# Reshaping a minibinder for a Lactococcus Rha family regulator

The binder covers a mixed surface of helix, strand and loop on a Rha family transcriptional regulator from Lactococcus, where an aromatic patch lies beside several positively charged side chains. The structures and binding effects described here are all computed, not measured.

Target sequence: MTPLVLFDSLDLSKASNEDFYTTTEIIAEQTGNSYKVVSNRVRQYRAKLETIAPLTWHFESSASNHGRAKRKVYHLNKQQALSFVPLLENTEQVVNFTFALAEAFVNMEKELQARKIARAVEKPKGVTLHQSISEWEHLD

Starting binder, 67 residues: SVREEYEEILKKMKELMDAHKEVPDSLIKMYYAGKEILSEGPSEEDMKFVIEVMEDDYEYYSKLLNA

Predicted complex (target, then binder):
């Protein structure tokens, strides 16, 4: 089973909070959804996607033997893409992605709980209520 | 004609932009992209595509701005 590759054209080492992570063209290709379906879904969920970040876009020419037709290609950041892919037609790729996302979430919860337990077992950063206030003021 | 449809949606978008004090950057960008494309002498196929995109933005932003 081939893993879903949502990102192919950006150097993630240069990403910031507002950098796009993927495009609707990559999503269509990787999920086996037609570009028309993906485009319609972006339109349908535009308001919800924009609660995460403003949608930016560019025009791209589609490949064709007879001429060029333009496409409006939306840029999605990571959170937008993760929220959006499960809303597409349930191709094998989309279904596998949705189950993988749920599994990743559960595993992250387990890891965070394990870190909380490990941190609680470490040496206490102990300051009793009776510790001198002057000692604390010097630490600021 | 297709060109007449194109010019009509540009007019509607301009009127929407002019009717509001604050307009999202994406609407402004689409309006000017539509004008620029028209000046390039686009094919009928390209015009039909851009009309669809501009009508989409018009419907979305009209509801957002006039809510």
């Amino acid at each position: 089973m081939t893993p879903l590759v949502l990102f192919d054209s950006l150097d993630l080492s240069k990403a910031s909070n507002e950098d796009f992570y993927t495009t609707t063209e990559i999503i269509a290709e990787q999920t086996g959804n037609s570009y028309k379906v993906v485009s319609n879904r972006v339109r349908q969920y535009r308001a919800k996607l924009e609660t995460i970040a403003p949608l930016t876009w560019h025009f791209e020419s589609s490949a064709s033997n007879h001429g060029r037709a333009k496409r409006k290609v939306y840029h999605l950041n990571k959170q937008q893409a993760l929220s959006f892919v499960p809303l597409l037609e349930n191709t094998e790729q989309v279904v596998n992605f949705t189950f993988a996302l749920a599994e990743a979430f559960v595993n992250m919860e387990k890891e965070l709980q394990a870190r909380k337990i490990a941190r609680a077992v470490e040496k206490p950063k102990g300051v009793t209520l009776h510790q001198s206030i002057s000692e604390w003021e010097h630490l600021d | 004609s297709v060109r007449e449809e194109y010019e009509e949606i540009l007019k509607k978008m301009k009127e929407l932009m002019d009717a509001h004090k604050e307009v999202p950057d994406s609407l402004i960008k689409m309006y000017y992209a539509g004008k620029e494309i028209l000046s390039e002498g686009p094919s009928e196929e390209d015009m039909k595509f851009v009309i669809e995109v501009m009508e989409d933005d018009y419907e979305y932003y009209s509801k957002l701005l006039n809510a």

At the start, binder helix 2 lays S26, K29, M30 and I37 across target W57 and F59. On binder helix 3, F49 and V53 rest against the target's strands, D56 pairs with target R43, D57 pairs with target R46 and K72, and Y60 hydrogen-bonds to target E50. Each candidate is made from, and compared with, the best design so far, called the parent.

## 1. E45Q+D46Q

Due to E45Q+D46Q, the predicted interaction is undermined. These helix 3 acids only graze the target, around R68, A69 and K70. The candidate cannot be placed reliably, but losing negative charge beside a basic surface may be the cost.

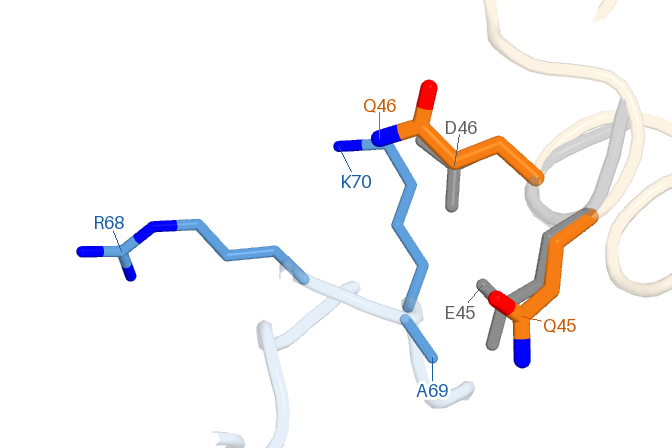
E45Q+D46Q overlaid on the parent's pose, with old side chains gray, new ones orange and target R68, A69 and K70 blue. Each close-up shows one of several predicted models, with close polar atoms joined by dashes; the discussion ignores those that don't recur across predictions.

## 2. D56Y

The computed binding verdict on D56Y: worsened. In the parent, D56 on helix 3 forms a salt bridge with target R43. No dependable pose emerges for the tyrosine; plausibly, it hurts to remove that charge pair without compensation.

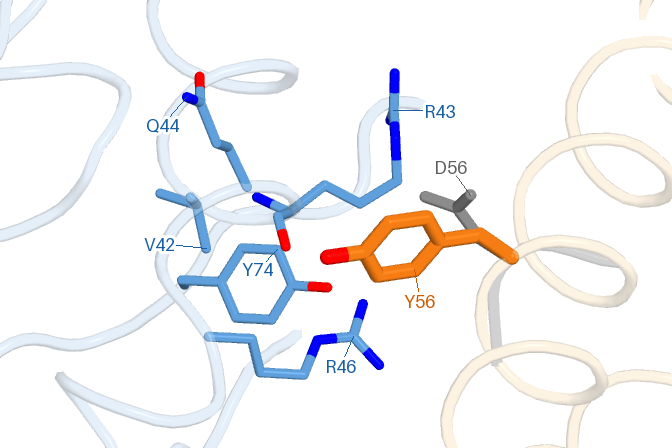
D56Y overlaid on the parent's pose, near target R43 and R46.

## 3. S26N

With S26N, the binder is expected to bind more avidly. Serine on helix 2 hydrogen-bonds to target W57, whereas asparagine bonds to the backbone of target L55, perhaps thanks to its longer reach. This candidate becomes the parent.

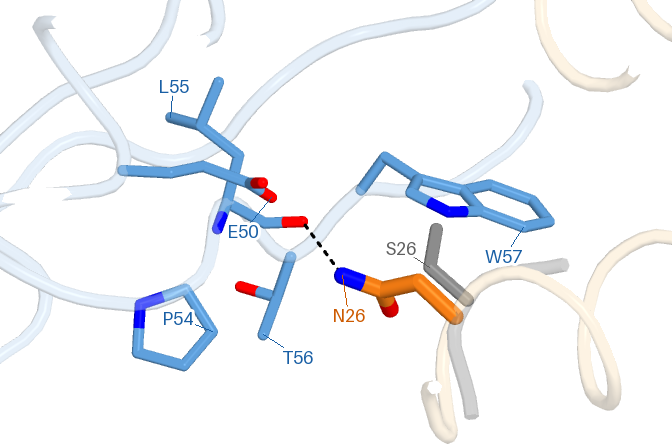
S26N with target E50, L55 and W57.

## 4. A33G+Y60A

A33G+Y60A severely undermines the modelled interaction. Binder A33 skims target W57 and F59, while Y60 lies against target R46 and hydrogen-bonds to target E50. The candidate's placement is uncertain. Glycine may loosen helix 2, and alanine lacks tyrosine's ring and hydroxyl, so either could be responsible.

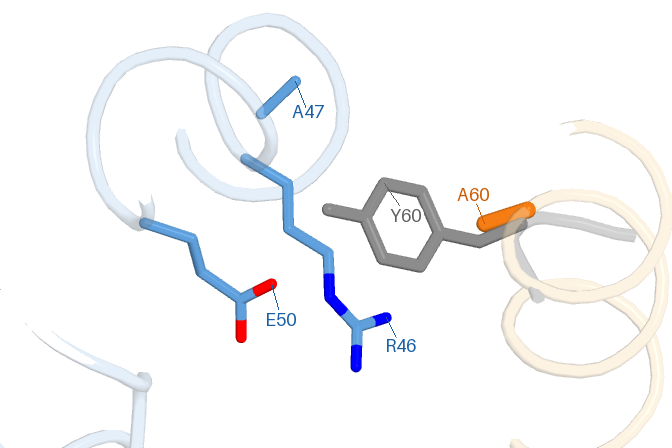
Y60A overlaid on the parent's pose, near target R46, A47 and E50.

## 5. F49P+Y60V

The predicted verdict on F49P+Y60V: binding is much worse. Helix 3 loses the ring that meets target F59, K70 and R71, as well as the one beside target R46. No trustworthy pose results. Proline may also distort the helix, though its effect is not isolated.

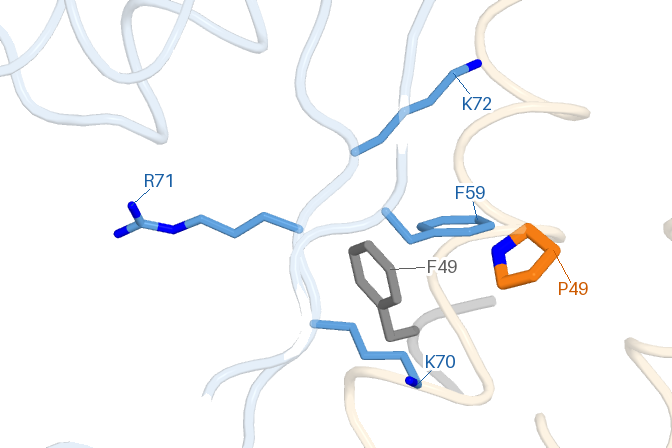
F49P overlaid on the parent's pose, near target F59, K70 and R71.

## 6. K29V

With K29V, the binder is predicted to bind far less avidly. Lysine on helix 2 lies along target W57 and hydrogen-bonds to its backbone. The candidate has no reliable pose, but short, branched valine probably cannot serve either purpose.

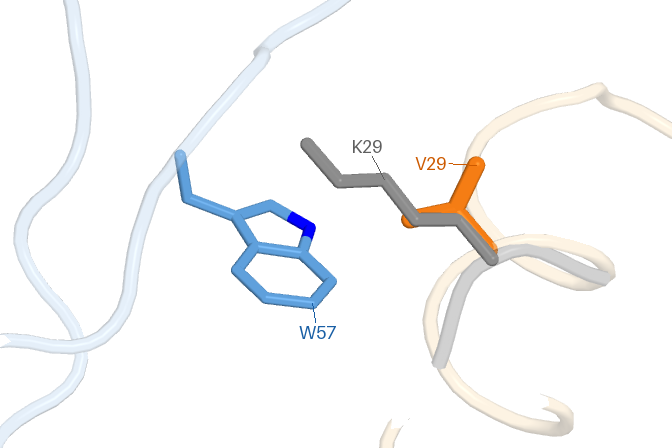
K29V beside target W57.

## 7. I37E+F49D

Due to I37E+F49D, the computed interaction weakens. Binder position 37 trades contact with target F59 for a salt bridge to target K70. D49 merely brushes target A69 and K70, while binder V50 now meets target F59. The new charge pair apparently does not repay the lost nonpolar contact.

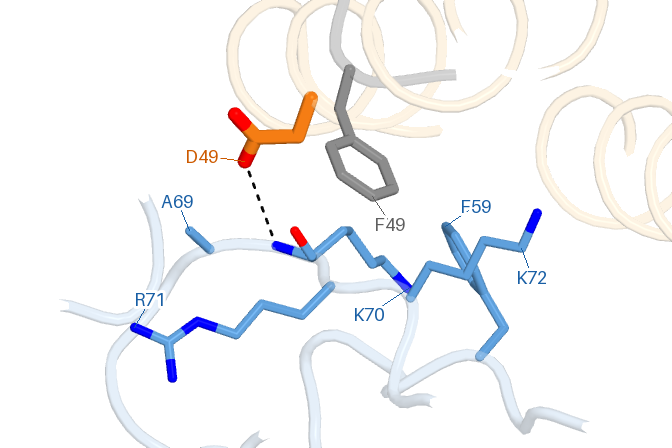
F49D with target F59, A69, K70 and R71.

## 8. N26Y+A33I

The modelled binding verdict on N26Y+A33I: greatly worsened. Helix 2 loses the amide that bonds to target L55 and gains bulk facing target W57 and F59. Crowding is a reasonable guess, although no firm pose is available to confirm it.

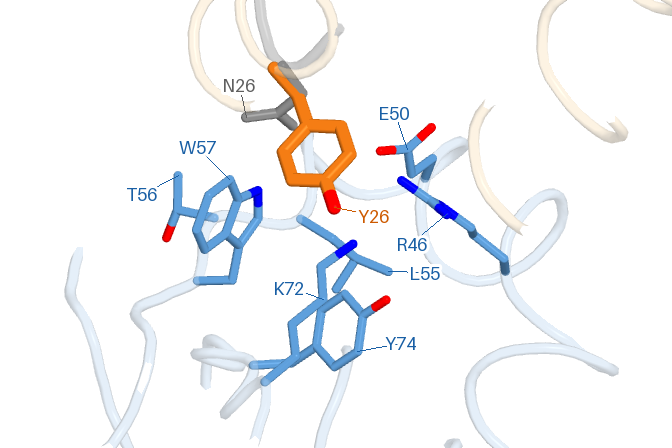
N26Y overlaid on the parent's pose, near target E50, L55 and W57.

## 9. N26F+Y60K

With N26F+Y60K, expected binding falls sharply. The side chains that hydrogen-bond to target L55 and E50 are both replaced, and the pose becomes uncertain. Phenylalanine has no polar group to offer, and lysine may repel target R46.

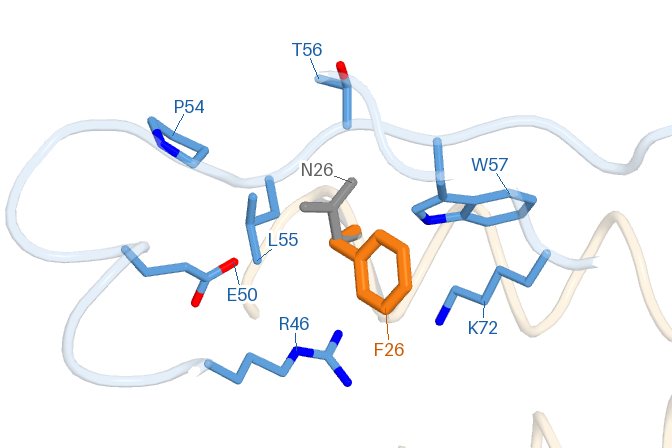
N26F overlaid on the parent's pose, near target E50, L55 and W57.

## 10. V53D+D56Y

Due to V53D+D56Y, the predicted interaction is reinforced. On helix 3, D53 gives up valine's contact with target F59, stays against target K72 and forms a salt bridge with target R43. Y56 rests on target R43 and R46 and hydrogen-bonds to the R43 backbone.

Elsewhere, binder N26 bonds to target W57, A33 meets target F59 and E40 pairs with target K70, while binder F49 leaves target F59 and K70. Since D56Y alone fares worse, D53 seems to make the tyrosine acceptable by taking over the salt bridge. Both replacements carry forward.

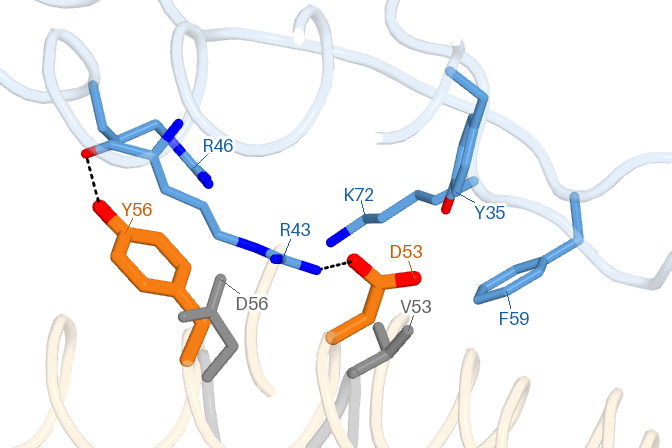
V53D+D56Y with target R43, R46, F59 and K72.

## 11. D46E+E52G

The computed verdict on D46E+E52G: weaker binding. E46 still touches target K70 but lacks aspartate's bond to its backbone and contact with target A69. G52 forfeits salt bridges to target K36 and R43, and binder F49 leaves target Y35. Any of these losses could matter, as could a more flexible helix 3.

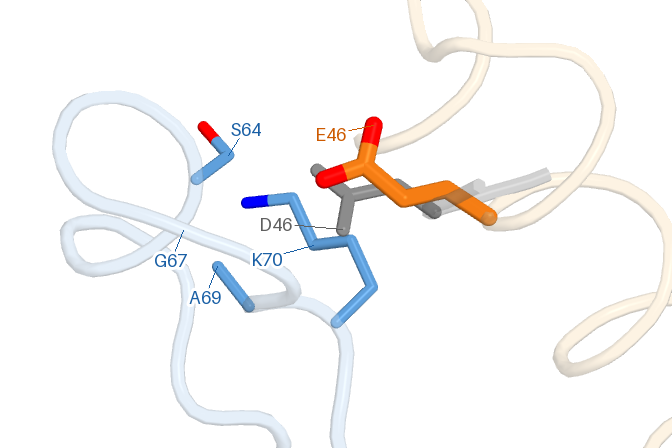
D46E with target A69 and K70.

## 12. D46T+F49N

With D46T+F49N, the binder is predicted to hold the target more tightly. T46 loses contact with target A69 but keeps the hydrogen bond to the target K70 backbone. N49 bonds to that backbone too, replacing phenylalanine's contacts with target Y35, A69 and R71. Short, neutral polar groups appear to suit this strand, and the pair joins the parent.

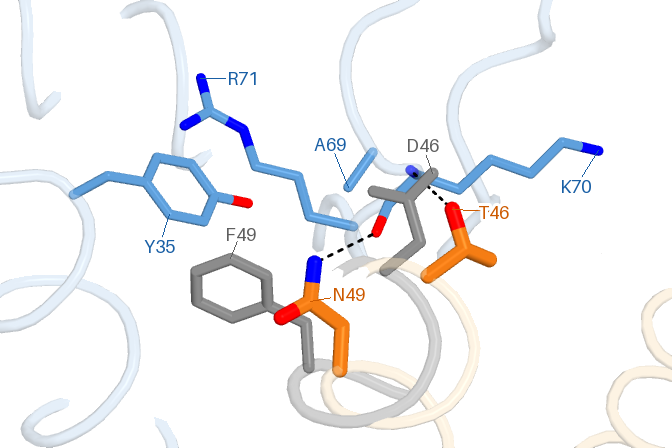
D46T+F49N with target Y35, A69, K70 and R71.

## 13. A33T+I37V

A33T+I37V undermines the modelled interaction. Binder position 33 still meets target W57 and F59, and position 37 still meets F59, so their contacts explain little. Binder M30 does lose target F59, hinting that the fit of helix 2 shifts.

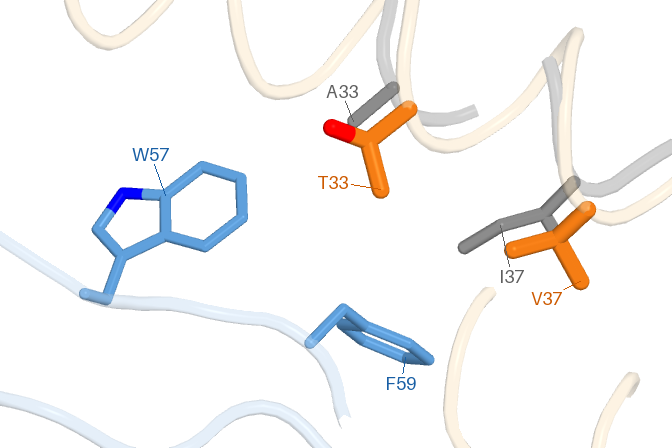
A33T+I37V with target W57 and F59.

## 14. K29R+I37T

The predicted binding verdict on K29R+I37T: worsened. R29 stays against target W57 and adds a bond to its backbone, while T37 leaves target F59 to hydrogen-bond with target K70. Uncovering F59 may be the cost, but neither replacement is tested alone.

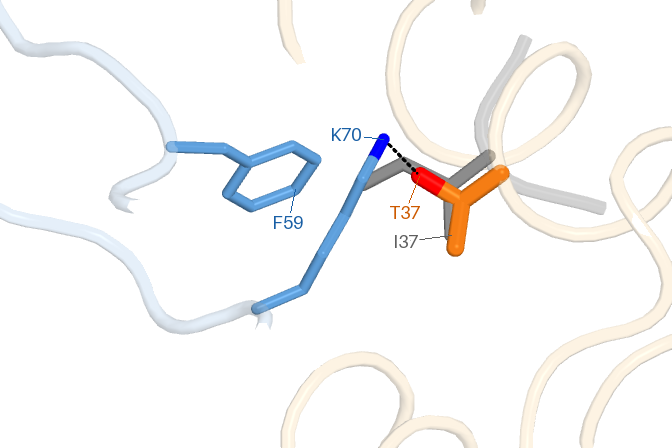
I37T with target F59 and K70.

## 15. D57W

With D57W, the binder is expected to bind far more weakly. This helix 3 aspartate forms salt bridges with target R46 and K72. The candidate finds no convincing pose, presumably because a bulky, neutral ring cannot stand in for the acid.

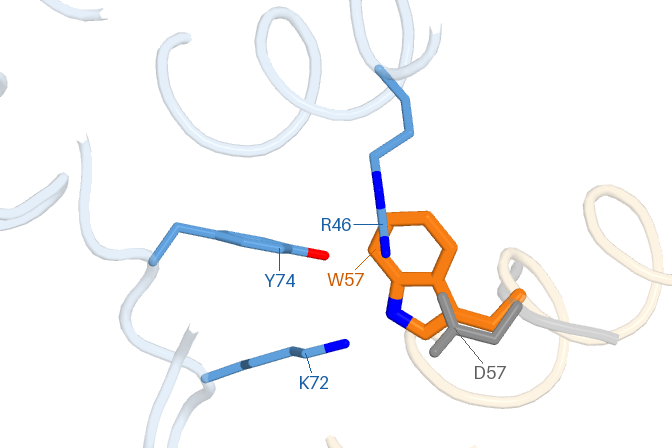
D57W overlaid on the parent's pose, near target R46, K72 and Y74.

## 16. Y32D

Y32D leaves the computed interaction essentially undisturbed. Neither side chain at this helix 2 position makes lasting contact with the target, which likely explains the tolerance. The parent keeps Y32.

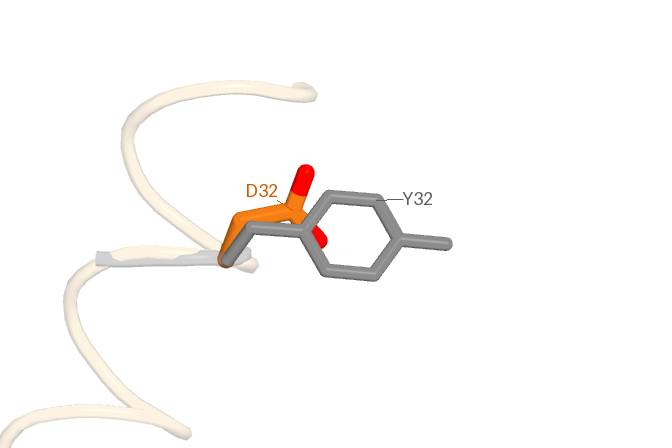
Y32D, with no target residue close enough to draw.

## 17. E45L+E52D

The modelled binding verdict on E45L+E52D: improved. L45 keeps contact with target A69 and extends it to target loop residue H66. D52 retains the salt bridge to target R43, but loses its packing there and the bridge to target K36; binder M30 also leaves target K72. Leucine's nonpolar contact may outweigh these losses, though the credit belongs to the pair. Both are kept.

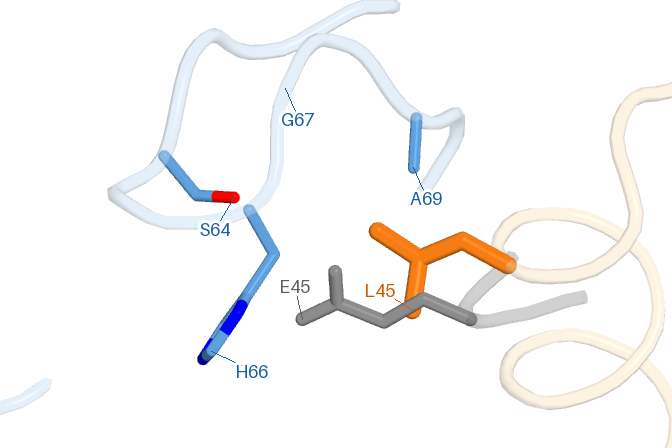
E45L with target S64, H66, G67 and A69.

## The resulting design

Candidate 17 is the best overall. It carries S26N+E45L+D46T+F49N+E52D+V53D+D56Y and is predicted to bind far better than the start, with a confidently modelled interface.

Final sequence: SVREEYEEILKKMKELMDAHKEVPDNLIKMYYAGKEILSEGPSELTMKNVIDDMEYDYEYYSKLLNA

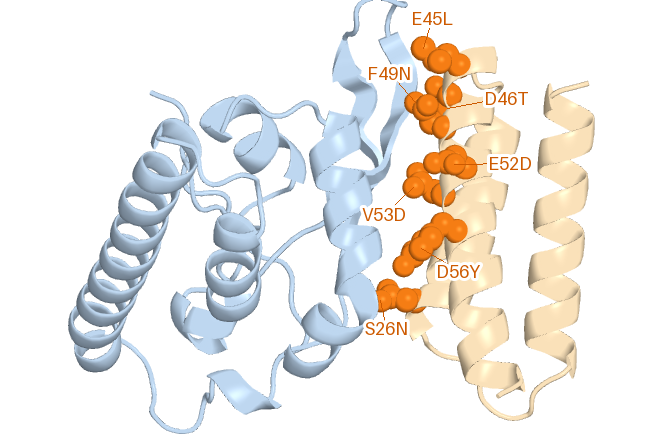
The final complex, with the target pale blue, the binder pale orange and side chains that differ from the start as orange spheres.

## What this target wants from a binder

On binder helix 2, the predictions favor a close fit over target W57 and F59: long K29, nonpolar M30 and I37, and small A33. Around that patch, the N26 amide bonds to target E50, L55 and W57, and E40 pairs with target K70.

On helix 3, they favor acids at 52 and 53 for target R43, and at 57 for target R46 and K72. Tyrosines at 56 and 60 lie along the arginines, though Y56 is favored only alongside D53. Short polar side chains at 46 and 49 bond to the target K70 backbone, V50 meets target F59, and L45 covers target H66 and A69.

The predictions argue most clearly against valine at binder position 29 and tryptophan at 57. With the caution due to paired replacements, they also discourage aromatic rings at 26, replacing A33, I37 or Y60, longer side chains at 46, and glycine or proline within the helices.